# A nanobody against a gamma-butyrobetaine hydroxylase-like domain

The starting design was a 126-residue nanobody with its CDR3 laid alongside a strand of the target, a gamma-butyrobetaine hydroxylase-like N-terminal domain-containing protein. All structures and binding effects described here were computed, not measured in a laboratory.

Target sequence: MSDAPANIRALQSEQILELTWENQAAVRIPYKHLRGECPCASCRNEWTGELILDPSTIRPDLKLEGMEPIGNYAIRLGWNDGHSSGLYTWETLERLALPFRG

Starting design: QVQLVESGGGLVQPGGSLRLSCAASGFTDPNIVYIEEGWFRQAPGQGLEAVAAIRVSDGITYYADSVKGRFTISRDNSKNTLYLQMNSLRAEDTAVYYCAADVLYRGPDLVLRRYWGQGTLVTVSS

Folding the sequences together gives this model.
Amino acid sequence: MSDAPANIRALQSEQILELTWENQAAVRIPYKHLRGECPCASCRNEWTGELILDPSTIRPDLKLEGMEPIGNYAIRLGWNDGHSSGLYTWETLERLALPFRG
Amino acid sequence: QVQLVESGGGLVQPGGSLRLSCAASGFTDPNIVYIEEGWFRQAPGQGLEAVAAIRVSDGITYYADSVKGRFTISRDNSKNTLYLQMNSLRAEDTAVYYCAADVLYRGPDLVLRRYWGQGTLVTVSS
Repeated sequence: MSDAPANIRALQSEQILELTWENQAAVRIPYKHLRGECPCASCRNEWTGELILDPSTIRPDLKLEGMEPIGNYAIRLGWNDGHSSGLYTWETLERLALPFRG
Repeated sequence: QVQLVESGGGLVQPGGSLRLSCAASGFTDPNIVYIEEGWFRQAPGQGLEAVAAIRVSDGITYYADSVKGRFTISRDNSKNTLYLQMNSLRAEDTAVYYCAADVLYRGPDLVLRRYWGQGTLVTVSS
């Protein structure tokens, strides 16, 4: 089980989620990438695994309105487009962060 | 200024019980939200293990398989105090126990930060 980050910052003007694990450099994931990779049933077809979300509908002025840890394994992200059903495990966040590590 | 303070650790025989407490103080910003609180432990020479957690808003709990049925997490919201009731203790429960709190600061940015207590030693020995 991957550990939770020590600190998570939603940098609203930059549209970036910054995650800092213990003894590691901070990593930054763009909001558009997080929103586009939302794992919930509204964003992906549970039957086929295909992306339901049309990436062109992701609003350019995204903001996070909430972050809620779920147990010790995930966070739920709530967006200003009204979407708040995505649960991102720490493993998922580490995977999503890989393209953005220095 | 911001503190989590554990108490209740000690030496206990196998099969015995202990109750750990974790008191939170110094969280004075009116825009903070306690999201989740929990207990972790670290046995000598081992990594940190998540033991139990409680979501503050609705009281939903989570337990590691190794402690299910023996440990109970609870929170007194009026005292901002987290508890861990440990029953049927075993030698393998010997560890330093830490409480942790996930706190959301709601300002121009959102900041989710985990705070830790200093730890309290639990020794289960004949």

Numbering is sequential along each chain rather than by an antibody scheme. Target residues are labelled as such, and all others are the binder's.

In CDR3, Leu110, Leu112 and Arg114 paired backbone to backbone with target Ala10, Ile8 and Ala6, while Asp102 lay against target Pro69. CDR1 covered target Glu68, Pro69 and Gly71, Arg55 of CDR2 formed a salt bridge with target Glu68, and framework Phe40 and Ala50 met target Asn72.

## CDR2 and the CDR3 strand

Arg55→Lys was predicted to tie on binding with the starting design, which remained the running best. Lysine kept the salt bridge to target Glu68, suggesting that either positive side chain could serve, although some CDR1 contacts lapsed.

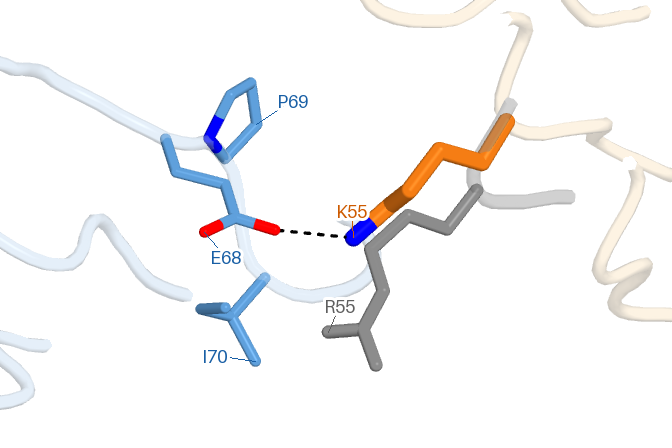
Arg55→Lys beside target Glu68, Pro69 and Ile70, with the old side chain gray, the new one orange and target residues blue. In every panel, a dashed line is a polar contact in that particular model; only those that persist from model to model count as bonds in the text.

With Asp109→Tyr, the binder was expected to grip far more loosely, and the mutant was discarded. Aspartate had rested against target Ala10 and Leu11 and hydrogen-bonded to the backbone of target Gln12. A bulky ring may not fit there, but the mutant could not be placed reliably, so that remained a guess.

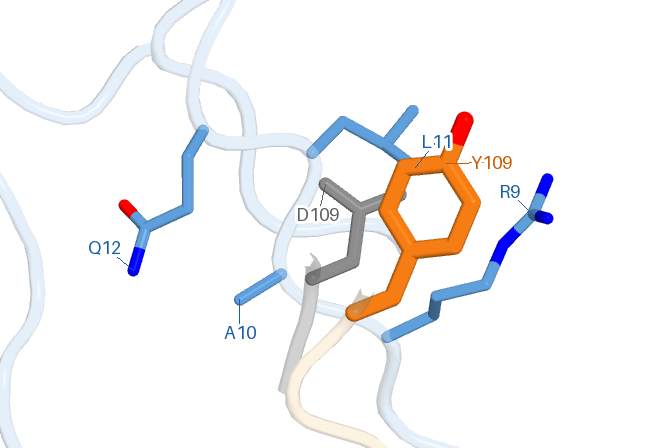
Asp109→Tyr beside target Arg9, Ala10, Leu11 and Gln12.

Swapped into the running best, Arg114→Glu left computed binding about the same and was not kept. The hydrogen bond to target Asn72 went, but the backbone pairing with target Ala6 survived. Since charge reversal was tolerated, the main chain probably mattered most here.

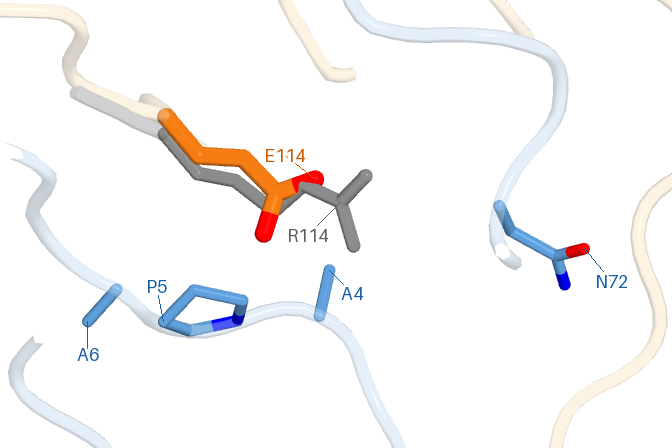
Arg114→Glu near target Ala4, Pro5, Ala6 and Asn72.

The Asp102→Glu/Arg113→Ile/Arg114→Tyr mutant was one to drop, with weaker predicted binding. Glu102 still met target Pro69, but Ile113 had no steady partner where arginine had grazed target Ala6 and Asn7. Tyr114 lost the pairing with target Ala6, and CDR1 contacts fell away too. The frayed strand was a plausible cause, though no replacement could be blamed alone.

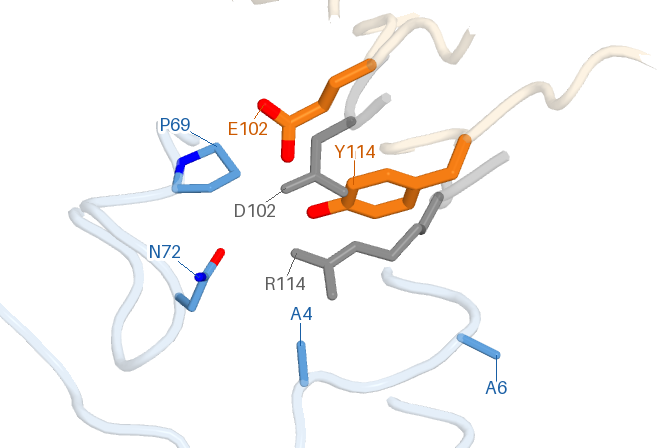
Arg114→Tyr and Asp102→Glu with target Ala4, Ala6, Pro69 and Asn72.

## Around target Pro69

There was reason to expect stronger binding from Leu104→Ile, which became the running best. This CDR3 leucine had only brushed target Met67, whereas isoleucine settled against target Met67 and Pro69. Its branch nearer the backbone apparently suited that hydrophobic patch. In CDR1, Tyr34 also took over from Ile35 against target Glu68 and Pro69.

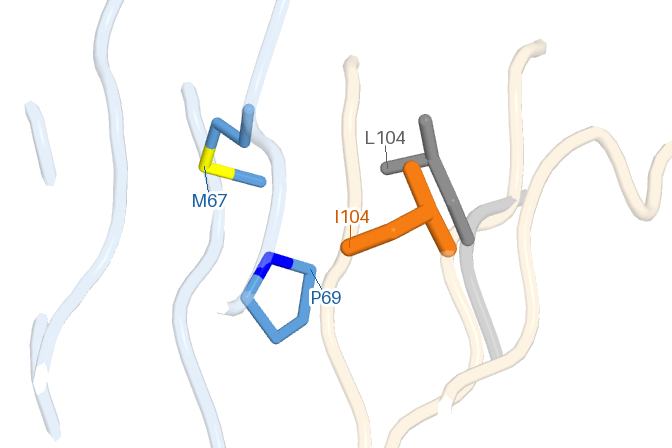
Leu104→Ile beside target Met67 and Pro69.

Against the new running best, Glu36→Met gave a predicted tie and was left behind. The CDR1 glutamate had contacted target Pro69 and Ile70 and hydrogen-bonded to the backbone of target Gly71 and Asn72. Methionine lay against target Glu68 in a shifted pose. Tyr34 disengaged, but new packing by Phe40, Leu110 and Leu112 may have compensated.

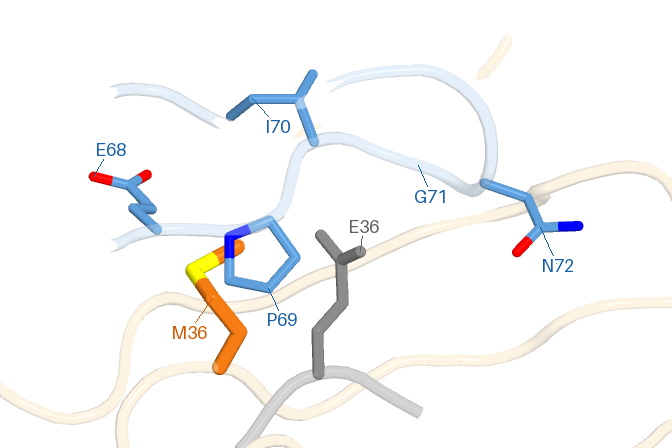
Glu36→Met along target Glu68 through Asn72.

Once Tyr34→Val was made, the modelled grip loosened, so tyrosine stayed. It had covered target Glu68 and Pro69 and hydrogen-bonded to that proline's backbone. Valine, presumably too short, made no lasting contact. Ile35 returned to target Pro69, but Ile104 came off it.

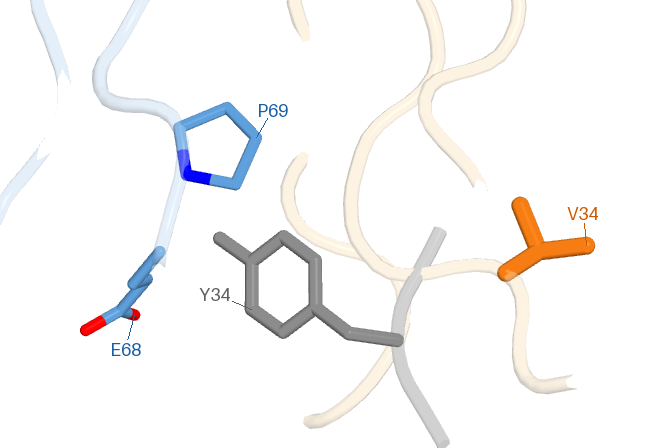
Tyr34→Val beside target Glu68 and Pro69.

Introduced together, Glu36→Asn/Asp102→Phe/Val111→Glu boosted predicted binding and gave the next running best. Asn36 retained glutamate's contacts with target Pro69 and Gly71. Phe102 reached beyond target Pro69 to target Ala4 and Trp90, putting a ring instead of a charge on a nonpolar surface. Glu111 stayed against target Arg9, as valine had, now with a complementary charge, and added a hydrogen bond to target Asn7. The gain belonged to the set as a whole.

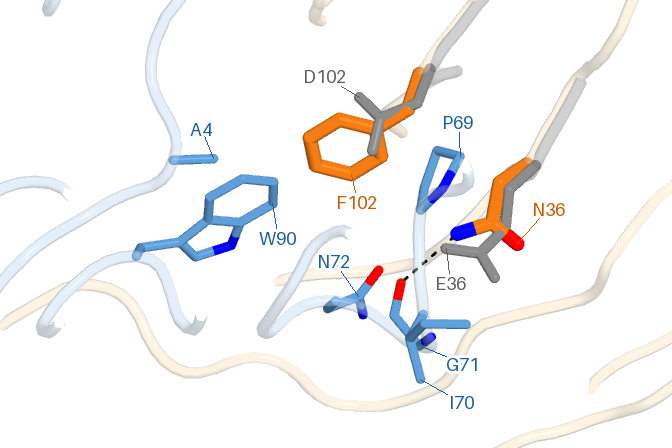
Glu36→Asn and Asp102→Phe among target Ala4, Pro69 through Asn72, and Trp90.

## The target's N-terminal stretch and Gly71 loop

The Arg114→Lys mutant brought neither gain nor loss in computed binding, and arginine stayed. Lysine preserved the hydrogen bonds to the backbone of target Ala4 and Ala6 but gave up a salt bridge to target Glu22. Trp116 gained a hydrogen bond to that glutamate, perhaps offsetting the loss.

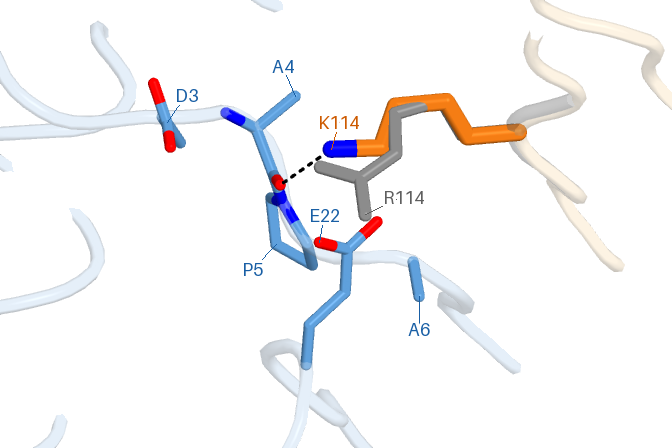
Arg114→Lys near target Asp3 through Ala6 and Glu22.

Ala53→Thr was expected to make binding far weaker and was rejected. This CDR2 alanine had sat directly against target Gly71, where there may be no room for a branched side chain. No trustworthy pose emerged for the mutant to confirm that reading.

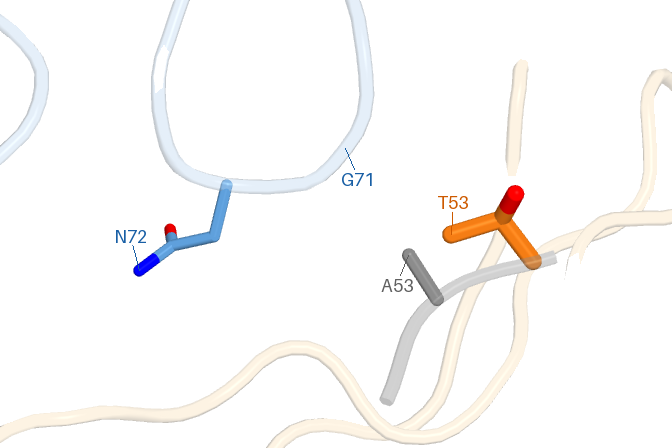
Ala53→Thr beside target Gly71 and Asn72.

Against the running best, Arg113→Thr won on predicted binding and was carried forward. Arginine had merely skimmed target Ala6 and Asn7, while threonine hydrogen-bonded to that asparagine. A short, polar residue that favors strands plausibly suited this part of CDR3, even though Asp109 lost a salt bridge to target Arg9.

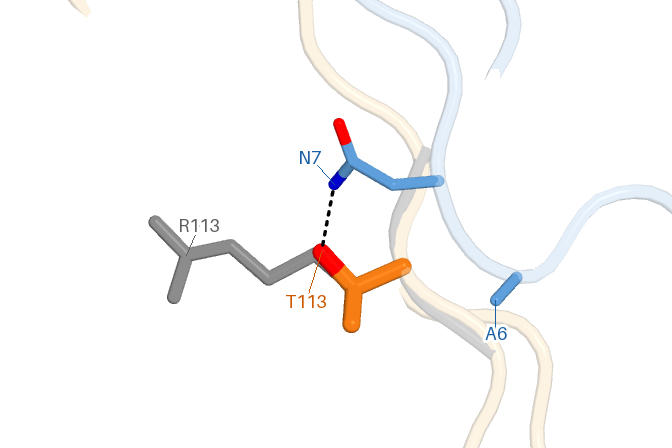
Arg113→Thr beside target Ala6 and Asn7.

With Tyr62→Lys, the nanobody was predicted to hold more loosely, so the replacement was dropped. The CDR2 tyrosine had spanned target Ile70 and Gly71, and lysine reached only the glycine. Losing the ring's cover over the hydrophobic isoleucine was the likely cost.

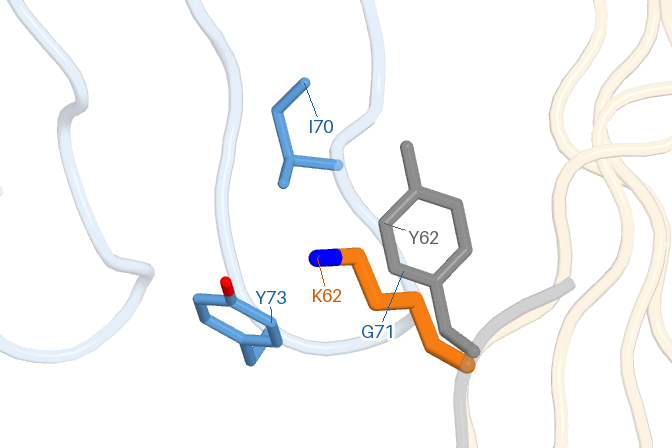
Tyr62→Lys near target Ile70, Gly71 and Tyr73.

## CDR3 and its surroundings

Placed in the running best, Tyr62→Leu/Leu110→Ile/Arg114→Tyr severely impaired modelled binding and was not kept. Leu62 lost target Ile70 and scarcely reached target Gly71. Ile110 stayed paired with target Ala10 but left target Gly66. Tyr114 remained paired with target Ala6 but could not reproduce arginine's salt bridges to target Asp3 and Glu22. Asn36 and Trp39 also let go, and this mutant alone could not separate the causes.

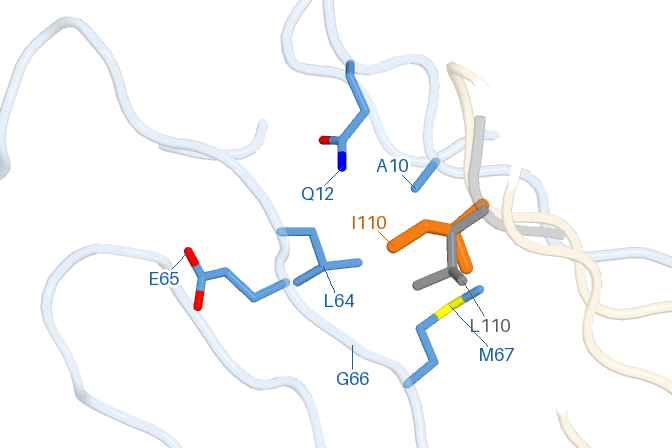
Leu110→Ile in the combined mutant, with target Ala10, Gln12 and Leu64 through Met67.

The Phe102→Val mutant was one to discard, with far weaker predicted binding. Phenylalanine had bridged target Ala4, Pro69 and Trp90, whereas valine hardly reached the proline. Asn36 lost target Pro69 and Gly71, and Trp39 lost target Asn72. The ring therefore seemed both to fill this surface and to steady its neighbours.

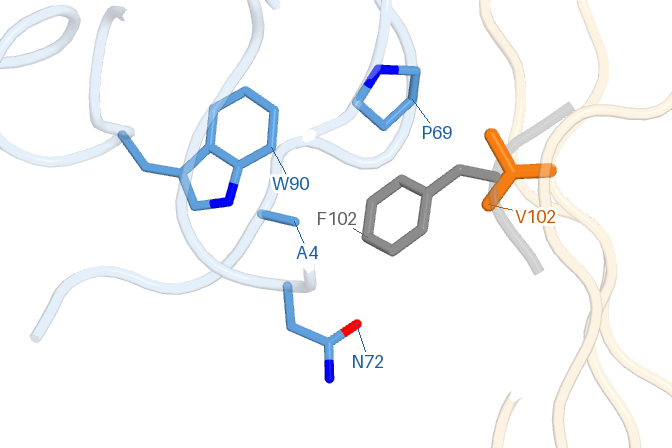
Phe102→Val among target Ala4, Pro69, Asn72 and Trp90.

Leu110→Ile alone was expected to make binding neither stronger nor weaker, and leucine stayed. Isoleucine gave up target Gly66 but kept the pairing with target Ala10 and the contact with target Met67. This pointed to Tyr62→Leu, Arg114→Tyr or both as the trouble in the earlier combination.

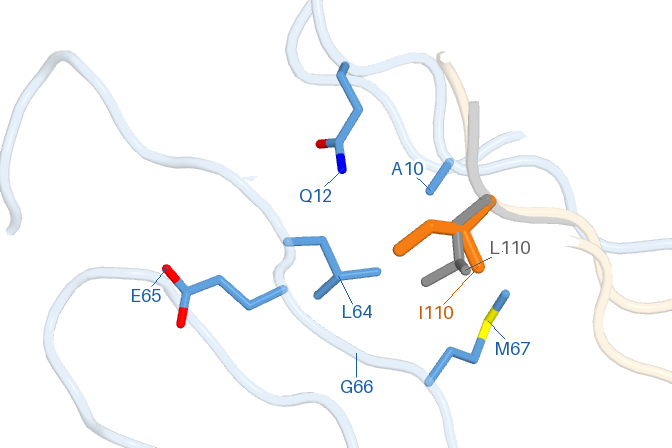
Leu110→Ile alone, with target Ala10, Gln12 and Leu64 through Met67.

Against the running best, Arg106→Asn/Glu111→Lys/Leu112→Val lost heavily on predicted binding and was set aside. Position 106 surrendered only a glancing contact with target Glu65. Lys111 lost the hydrogen bond to target Asn7 and brought a positive charge near target Arg9. Val112 stayed paired with target Ile8, but its side chain moved from that residue to target Met67, and its backbone bond to target Asn7 disappeared. Repulsion and poorer packing may both have contributed, but neither was isolated.

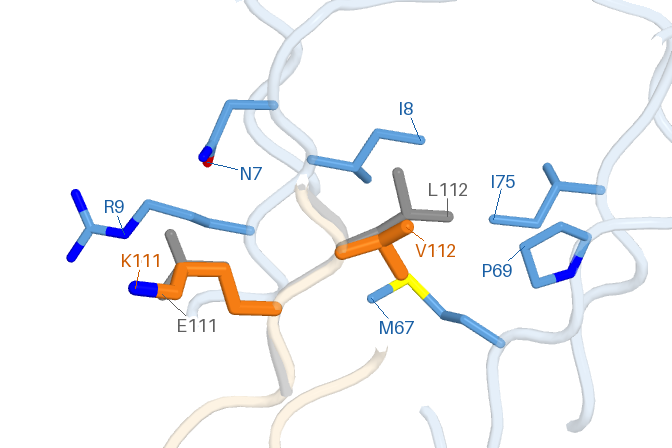
Leu112→Val and Glu111→Lys with target Asn7, Ile8, Arg9, Met67, Pro69 and Ile75.

## The whole interface

The best design overall carried Glu36→Asn/Asp102→Phe/Leu104→Ile/Val111→Glu/Arg113→Thr. It was predicted to bind far better than the start, with moderate confidence in the modelled interface.

Final design: QVQLVESGGGLVQPGGSLRLSCAASGFTDPNIVYINEGWFRQAPGQGLEAVAAIRVSDGITYYADSVKGRFTISRDNSKNTLYLQMNSLRAEDTAVYYCAAFVIYRGPDLELTRYWGQGTLVTVSS

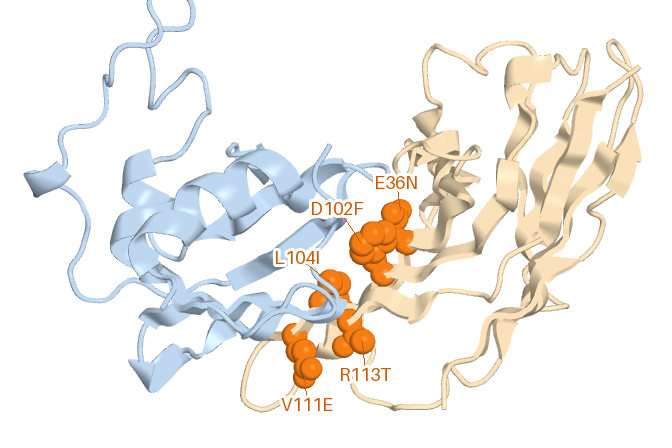
The final complex, with the target pale blue, the binder pale orange and side chains that differ from the start as orange spheres.

The predictions favored a CDR3 whose backbone paired with target Ala6, Ile8 and Ala10. Along it, the best design placed polar Glu111 and Thr113 by target Asn7 and hydrophobic Leu112 on target Ile8. Position 110 accepted leucine or isoleucine. Position 114 tolerated arginine, lysine and, in the starting design, glutamate, while tyrosine there appeared only in losing combinations.

Around target Pro69, the predictions favored aromatic rings at 34 and 102 and isoleucine at 104, flanked by Tyr62 over target Ile70 and arginine or lysine at 55 facing target Glu68. They argued against shrinking 34 or 102 to valine, exchanging Tyr62 for lysine, enlarging Ala53 or Asp109 and, less certainly, putting a positive charge at 111 beside target Arg9.